Side-chain substitutions in a minibinder against 2-hydroxychromene-2-carboxylate isomerase

The target is 2-hydroxychromene-2-carboxylate isomerase from Alphaproteobacteria.

Target sequence: MTEETAAIEFYYSIRSSFAYLAARRIAHLAHAHGRPLVHRPIDLQKLIAVNGGVTYDKVHAVRRHNHERNLERWARKLAIPVIVDPVHHVGPRERPSGLVILAQRQGGDADALAHEILAALWRDDRDIDDASVLADCCCRAGVDPALIDRALDPDVQEEMAENGRRALAAGVVGSPTFIVDGEPFFGQDLLPFVEEALKAGTARRRVA

Starting binder sequence: SKYVSDELIIELVALMFERGENKVEVADFMFSLTSEDWAEILDPDSDDIEAQYQNLLAAFQEFLRRRQ

Co-folded model of the target and the binder:
């Protein structure tokens, strides 16, 4: 009988503000409950488009305003520093996402790296497509910055595309989404319920 | 902006579905594209939605042809 504990899957866009609010918290929860955390960076906008996202330009403007308000409220509640409208929030996702994928493949600290990249954008308003910014993130996370040169390799980018296909198949509709024992929890605000699910799973194993 | 906006991508894919394209095939196509591919297919500064749609449709049709 295998004693393998199923990983928590962490689907997110590397440019997501609510993933930034979640990244350290989900890493702490996974560690506290002895569960591996698997990072699955995705291209969120392709996922939204494929799921038949309804959004007109006017609806997007209203959502953007509400998003900024909610981000500010949650950041204040959590005491997490944030810039709610960073200049660099728009840009390609491939290089920073590929870097996390590579770090994870090599057993590096993907938890720390993902946090440093998200913070570089949402705390510090830096360009996370810039190799020098990513090198600094690697240094802060204890990850080999040489990985940056391979982040755009086709096999790495194919894993990112596969993460999108997995997300679609699993019913993931946004970032961040945590999958615990097959159940999706969409949003950083559902982390208390992720914690409840992890505690329930731990209790069941100990009673048996 | 030098990059194709997320809003444009969502709008164009919605048009693909409205005009009868297959969701599974569109999904495979969408996940195959990089930011560079989008910049080659679409003009991020253009507001001519129909022309942008026809460019995306042509790329999609080529993608399907290559898989046969």

All structures and outcomes described here come from computation, and none has been measured by experiment.

1. The first step changes V to Y at position 13 and K to F at position 23 of the binder, and the variant underperforms the starting design in silico. The substitutions put aromatic rings on the first and second helices. Neither design can be placed reliably on the target, so there are no trustworthy contacts to explain the difference. The starting design remains the baseline, against which the next step is judged.

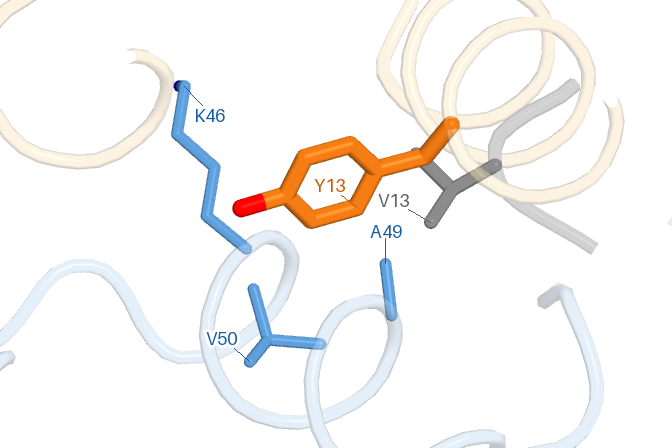
V to Y at binder position 13 near target K46, A49 and V50, with the old side chain in gray, the new one in orange and target residues in blue. Each close-up shows one of several predicted models, with close polar atoms joined by dashes; the description keeps to bonds found in a majority of the models.

2. This step combines E to K at position 7, V to E at position 13, F to H at position 31 and L to M at position 33. The result is inferior by the score. The side chains at 13 and 31 both become more polar, but the binder's placement is still uncertain and no particular contact can be blamed. None of the substitutions is kept.

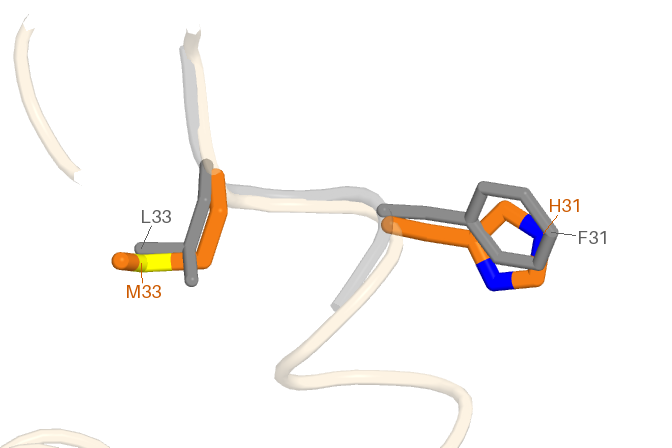
F to H at position 31 and L to M at position 33, with the old binder laid onto the new pose and no target residue near enough to draw.

3. With S to P at position 32, predicted affinity rises. The binder now adopts a well-defined position, in which P32, in the loop after its second helix, rests against target A161. Proline restricts the backbone and offers a small nonpolar ring, so it may both steady the loop and suit the alanine opposite. This variant becomes the baseline.

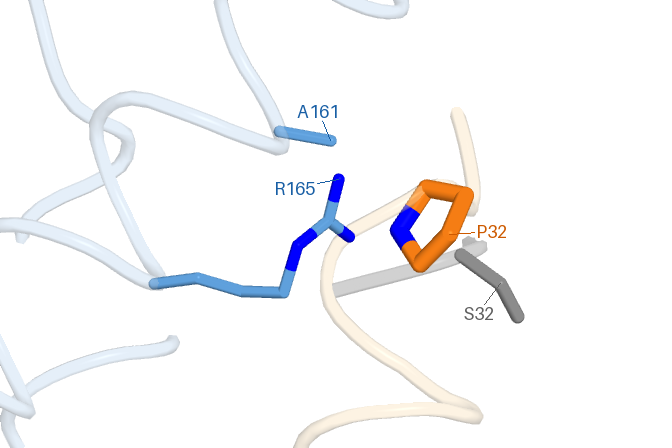
S to P at binder position 32, with target A161 and R165.

4. Changing P to N at position 32 is predicted to weaken binding greatly. The proline's contact with target A161 goes, and the placement of the whole binder becomes uncertain again. Asparagine, like the original serine, is polar and leaves the backbone freer, which supports the inference that this site favors proline's rigidity or its nonpolar surface. P32 stays.

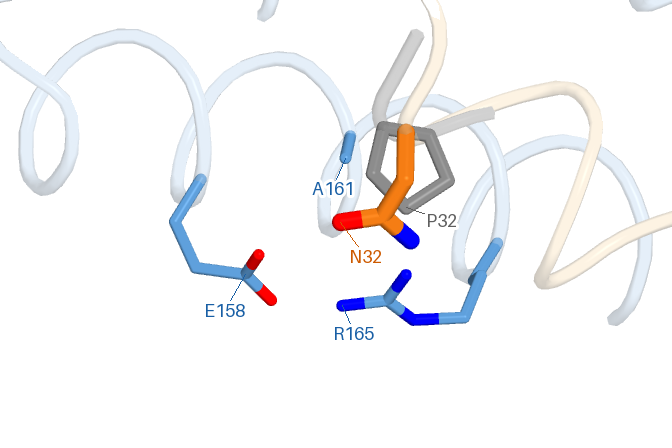
P to N at binder position 32, with target E158, A161 and R165.

5. After I to S at position 10, the modelled interaction is about as strong as before. I10, on the binder's first helix, lies against target A49, whereas serine only grazes Q45, A49, T55 and K58. Since the larger hydrophobic group can be removed at no clear cost, its contact appears to contribute little. The baseline keeps I10.

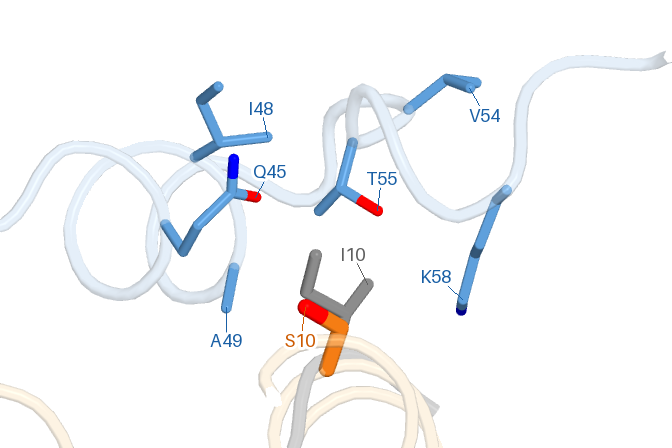
I to S at binder position 10, with target residues including Q45, A49, T55 and K58.

6. I to L at position 10 is paired with V to H at position 13, and predicted affinity falls sharply. In the baseline both binder residues touch target A49, while the variant has no dependable placement. Histidine may be too bulky or polar for the space that valine fills. Leucine also differs in shape from isoleucine, however, and neither substitution is tested alone. Both are discarded.

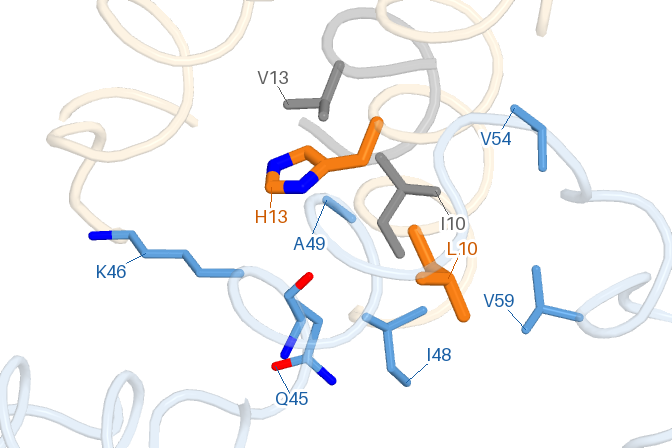
I to L at position 10 and V to H at position 13, with target residues including Q45, K46, A49 and V54.

7. The binder receives E to Q at position 7, V to T at position 13, F to L at position 17 and P to K at position 32. Together they make the modelled interaction weaker. On the first helix, Q7 gains a contact with target T55, T13 reaches V50 as well as A49, and L17 meets V50 as phenylalanine did. K32, however, trades the contact with A161 for a positive charge near target R165, and the backbones of binder M30 and F31 lose their hydrogen bonds to target K46. Repulsion and a disturbed loop are plausible causes, though the combined test cannot establish either. The baseline is unchanged.

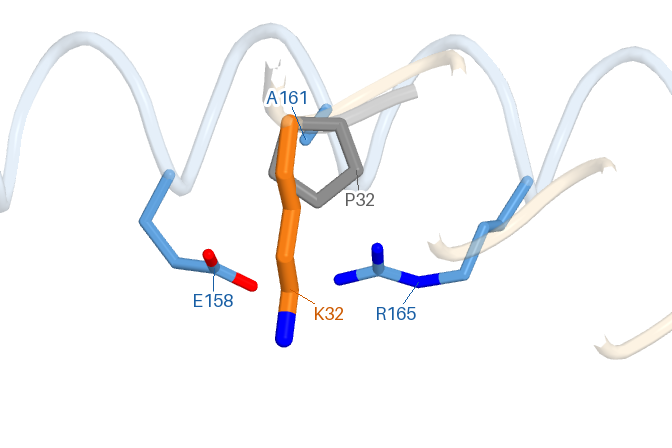
P to K at binder position 32, with target E158, A161 and R165.

8. Next come I to S at position 10, M to I at position 30, S to A at position 35 and W to L at position 38. The variant outperforms the baseline in silico by a wide margin. S10 again makes only glancing contacts, and L38 brushes target K46 as tryptophan did. I30 keeps its backbone hydrogen bond and packing with K46 but gives up the methionine's contact with V50. Binder F31 now reaches V50, while losing its own backbone bond to K46, and binder T34 settles against target E94.

At the start of the third helix, A35 retains the contact with target P92 and the backbone hydrogen bond to E94, losing only the bond made by the serine hydroxyl. A better seating of F31 and the adjoining loop may explain the gain. S10 alone was neutral in step 5, which points to the other substitutions or their combination, but none can be credited individually. All four enter the baseline.

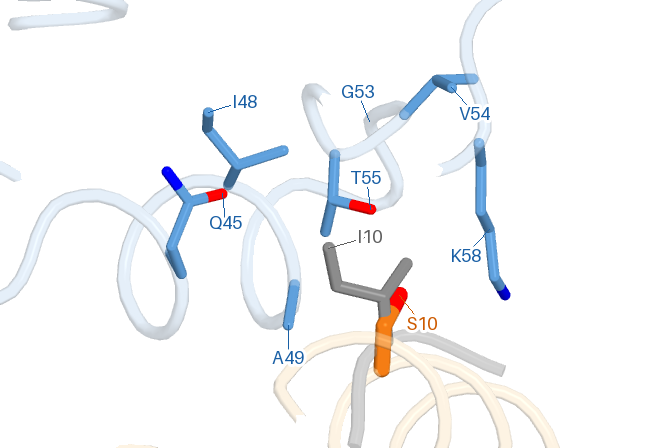
I to S at binder position 10, with target residues including A49, G53 and T55.

9. Substituting F to Y at position 17 leaves predicted affinity essentially level. The ring, on the binder's first helix, still lies against target V50, and the added hydroxyl forms a hydrogen bond to that residue's backbone. Binder I30 also gains contact with V50, but loses its backbone bond to target K46, and binder K23 parts from V50. These gains and losses may cancel, so an added hydrogen bond need not improve a design. F17 is retained.

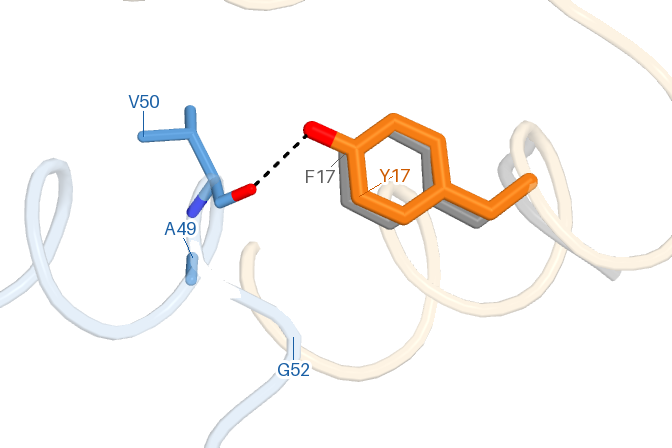
F to Y at binder position 17, with target A49, V50 and G52.

10. E to K at position 11 and V to K at position 24 yield a design that is superior by the score. Neither position, on the first and second helices respectively, has a lasting contact with the target before or after. The new interaction is elsewhere, a salt bridge between binder D28 and target R165. The lysines make the acidic binder less negative and may act indirectly, perhaps by influencing how the second helix sits, but the contacts do not show how or which one matters. Both are carried forward.

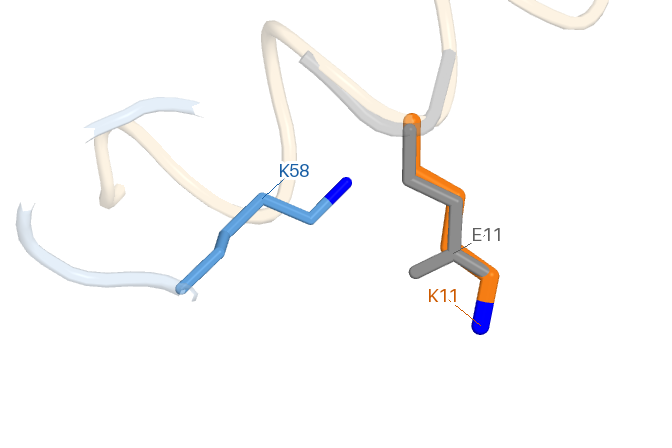
E to K at binder position 11, with target K58.

11. With F to Y at position 31, the modelled interaction gets much weaker. F31, at the end of the binder's second helix, fits among target K46, L47, V50, A161, G164 and R165. Tyrosine keeps part of this environment but loses V50 and R165. The binder also loses the salt bridge from D28 to R165, the contact of K23 with L168 and the backbone bond from I30 to K46. The likely explanation is that this snug, largely nonpolar site cannot accommodate a hydroxyl without shifting the helix. The same small addition that was tolerated at position 17 is costly here, and F31 stays.

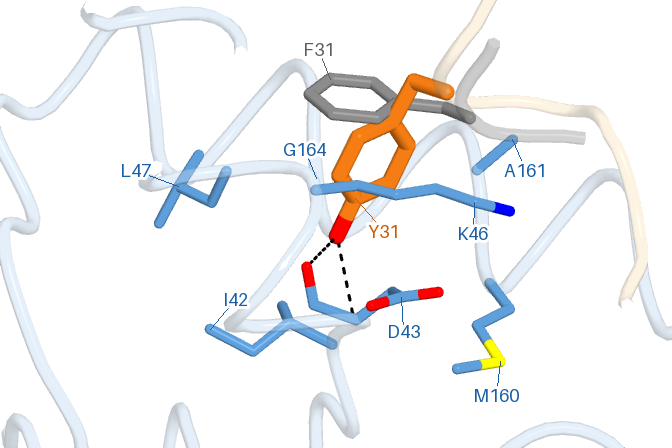
F to Y at binder position 31, with target residues including K46, L47, A161 and G164.

12. The substitutions are K to I at position 23, I to T at position 30, L to M at position 33 and E to D at position 36. Predicted affinity falls steeply. Binder K23 lays its long chain against target V50 and L168 and forms a hydrogen bond to N51. Isoleucine, shorter and without a polar tip, keeps only V50. T30 and M33 preserve their backbone bonds to target K46, but T30 no longer packs against it, and D36 loses the glutamate's marginal contact with target E94. The losses at 23 and 30 seem the likeliest causes, although they are not separated. The variant is set aside.

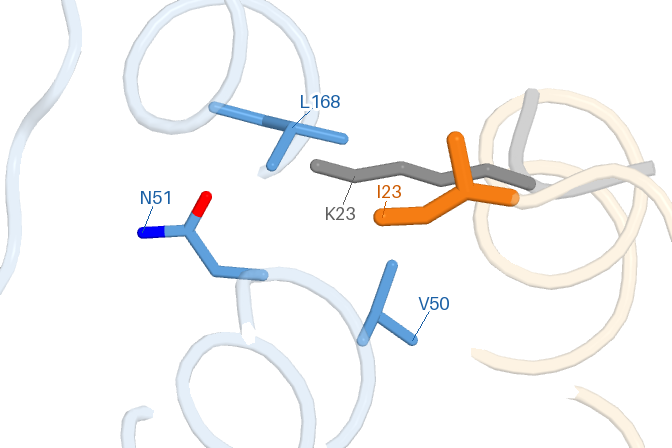
K to I at binder position 23, with target V50, N51 and L168.

13. A design with E to A at position 7, K to L at position 23, A to V at position 27 and F to M at position 31 is far inferior by the score. Some contacts are added: A7 forms a backbone hydrogen bond to target D57 and touches K58, V27 reaches R165 and L168 as well as V50, and M31 bonds to K46 through its backbone. However, L23 only skims V50 and loses N51 and L168, while M31 loses V50, G164 and R165. Flexible methionine probably fills the site less well than a flat ring, and leucine cannot replace lysine's hydrogen bond, though their shares of the loss are unknown. Nothing is carried forward.

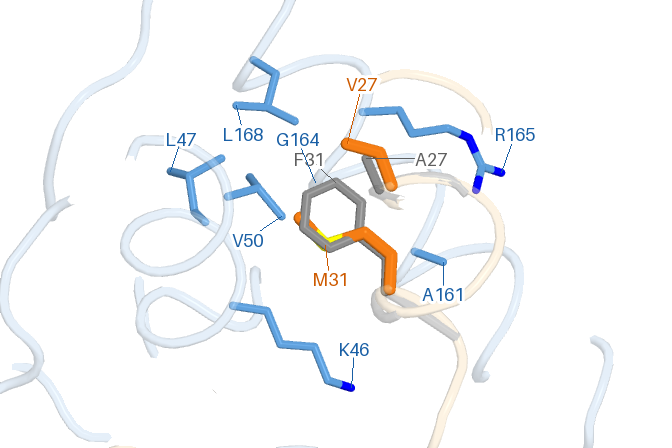
F to M at position 31 and A to V at position 27, with target residues including K46, L47, V50, A161, R165 and L168.

14. S to D at position 10 is predicted to weaken binding. Like serine, aspartate makes only light contact with target Q45, A49 and T55, and it also grazes V54. These contacts do not explain the decline. Since isoleucine and serine perform alike here, the cost may come from placing a charge at the edge of the interface without a salt-bridge partner. The baseline keeps S10.

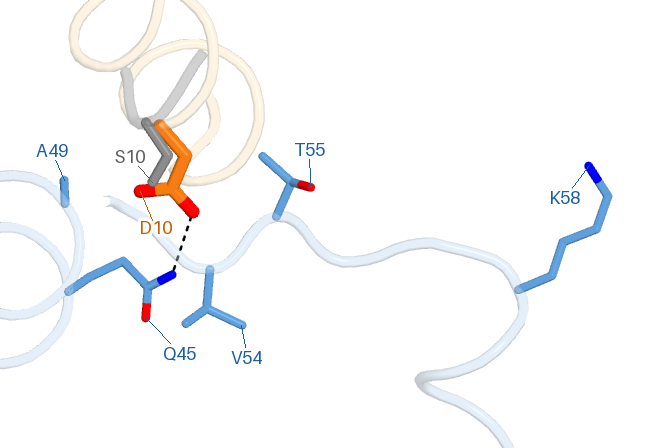
S to D at binder position 10, with target Q45, A49, V54, T55 and K58.

15. When K to P at position 23 is combined with A to S at position 35, the design underperforms in silico. P23 retains only a faint contact with target V50, losing N51 and L168, and the salt bridge from binder D28 to target R165 disappears. Proline lacks lysine's reach and may also alter the second helix. S35 regains a side-chain hydrogen bond to target E94 but loses contact with P92. Either substitution could contribute, and neither is adopted.

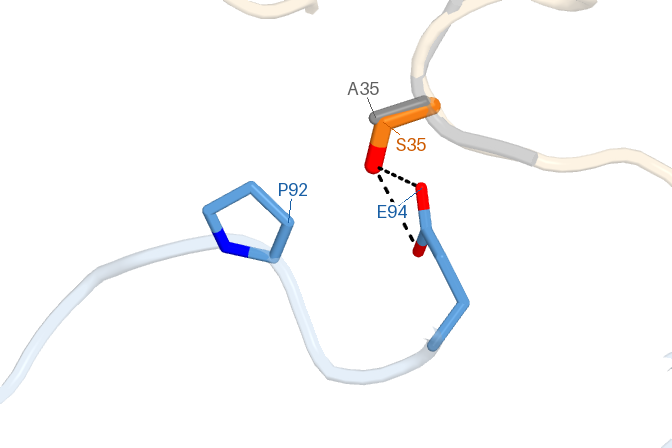
A to S at binder position 35, with target P92 and E94.

16. Following L to Q at position 33, predicted affinity falls. This loop residue forms a hydrogen bond to target K46 through its backbone, and the bond survives. What is lost is the contact between binder F31 and target V50. Leucine may therefore help hold the loop and the neighboring ring in position, a role that polar glutamine would fill less well. L33 is retained.

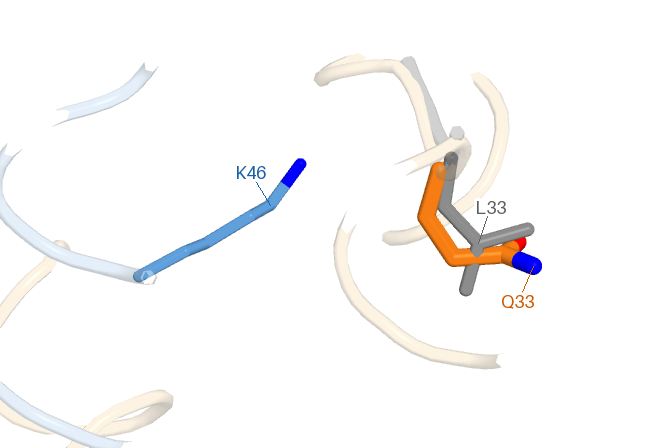
L to Q at binder position 33, with target K46.

The best design overall is the one from step 10, carrying S10, K11, K24, I30, P32, A35 and L38. It far outperforms the starting design in silico, and its interface is predicted with confidence.

Final binder sequence: SKYVSDELISKLVALMFERGENKKEVADFIFPLTAEDLAEILDPDSDDIEAQYQNLLAAFQEFLRRRQ

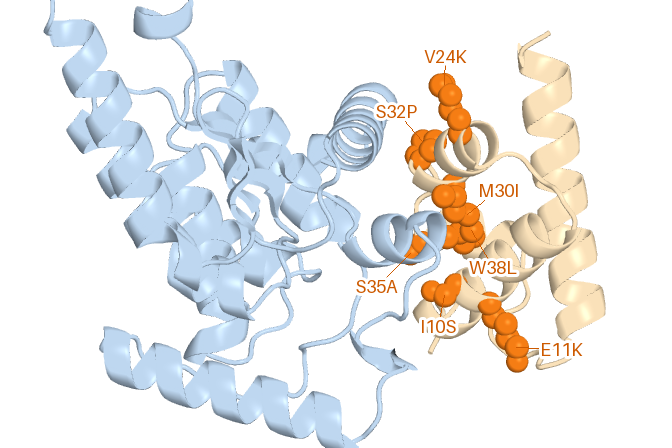
The final complex, with the target in pale blue, the binder in pale orange and the side chains that differ from the start as orange spheres.

For this target, the predictions favor an interface centered on the binder's second helix and the loop after it. Position 31 is best served by phenylalanine, seated among target K46, L47, V50, A161, G164 and R165. Its contact with V50 appears in a much improved design and is missing from several poorer ones. Proline is preferred at 32, against A161, and leucine at 33, while the backbones of I30 and L33 form hydrogen bonds to target K46. Position 23 appears to need a long side chain with a polar tip, such as lysine, to span V50 and L168 and bond to N51, although its replacements were tested only alongside other substitutions. Aspartate at 28 supplies a counter-charge for target R165, and this bridge appears with the lysines at 11 and 24.

Around this center, the favored design covers target A49 and V50 with the nonpolar binder residues V13, F17 and A27, and tyrosine serves about equally at 17. Binder Y3 and A35 meet target P92, T34 and A35 engage E94, and D6 pairs with R93, though positions 3, 6, 28 and 34 were never varied. Position 10 accepts serine or isoleucine. The predictions argue against tyrosine at 31, serine or asparagine at 32, glutamine at 33 and aspartate at 10. Less certainly, they also disfavor methionine at 31, a positive charge at 32, bulky rings at 13 and shorter nonpolar residues at 23.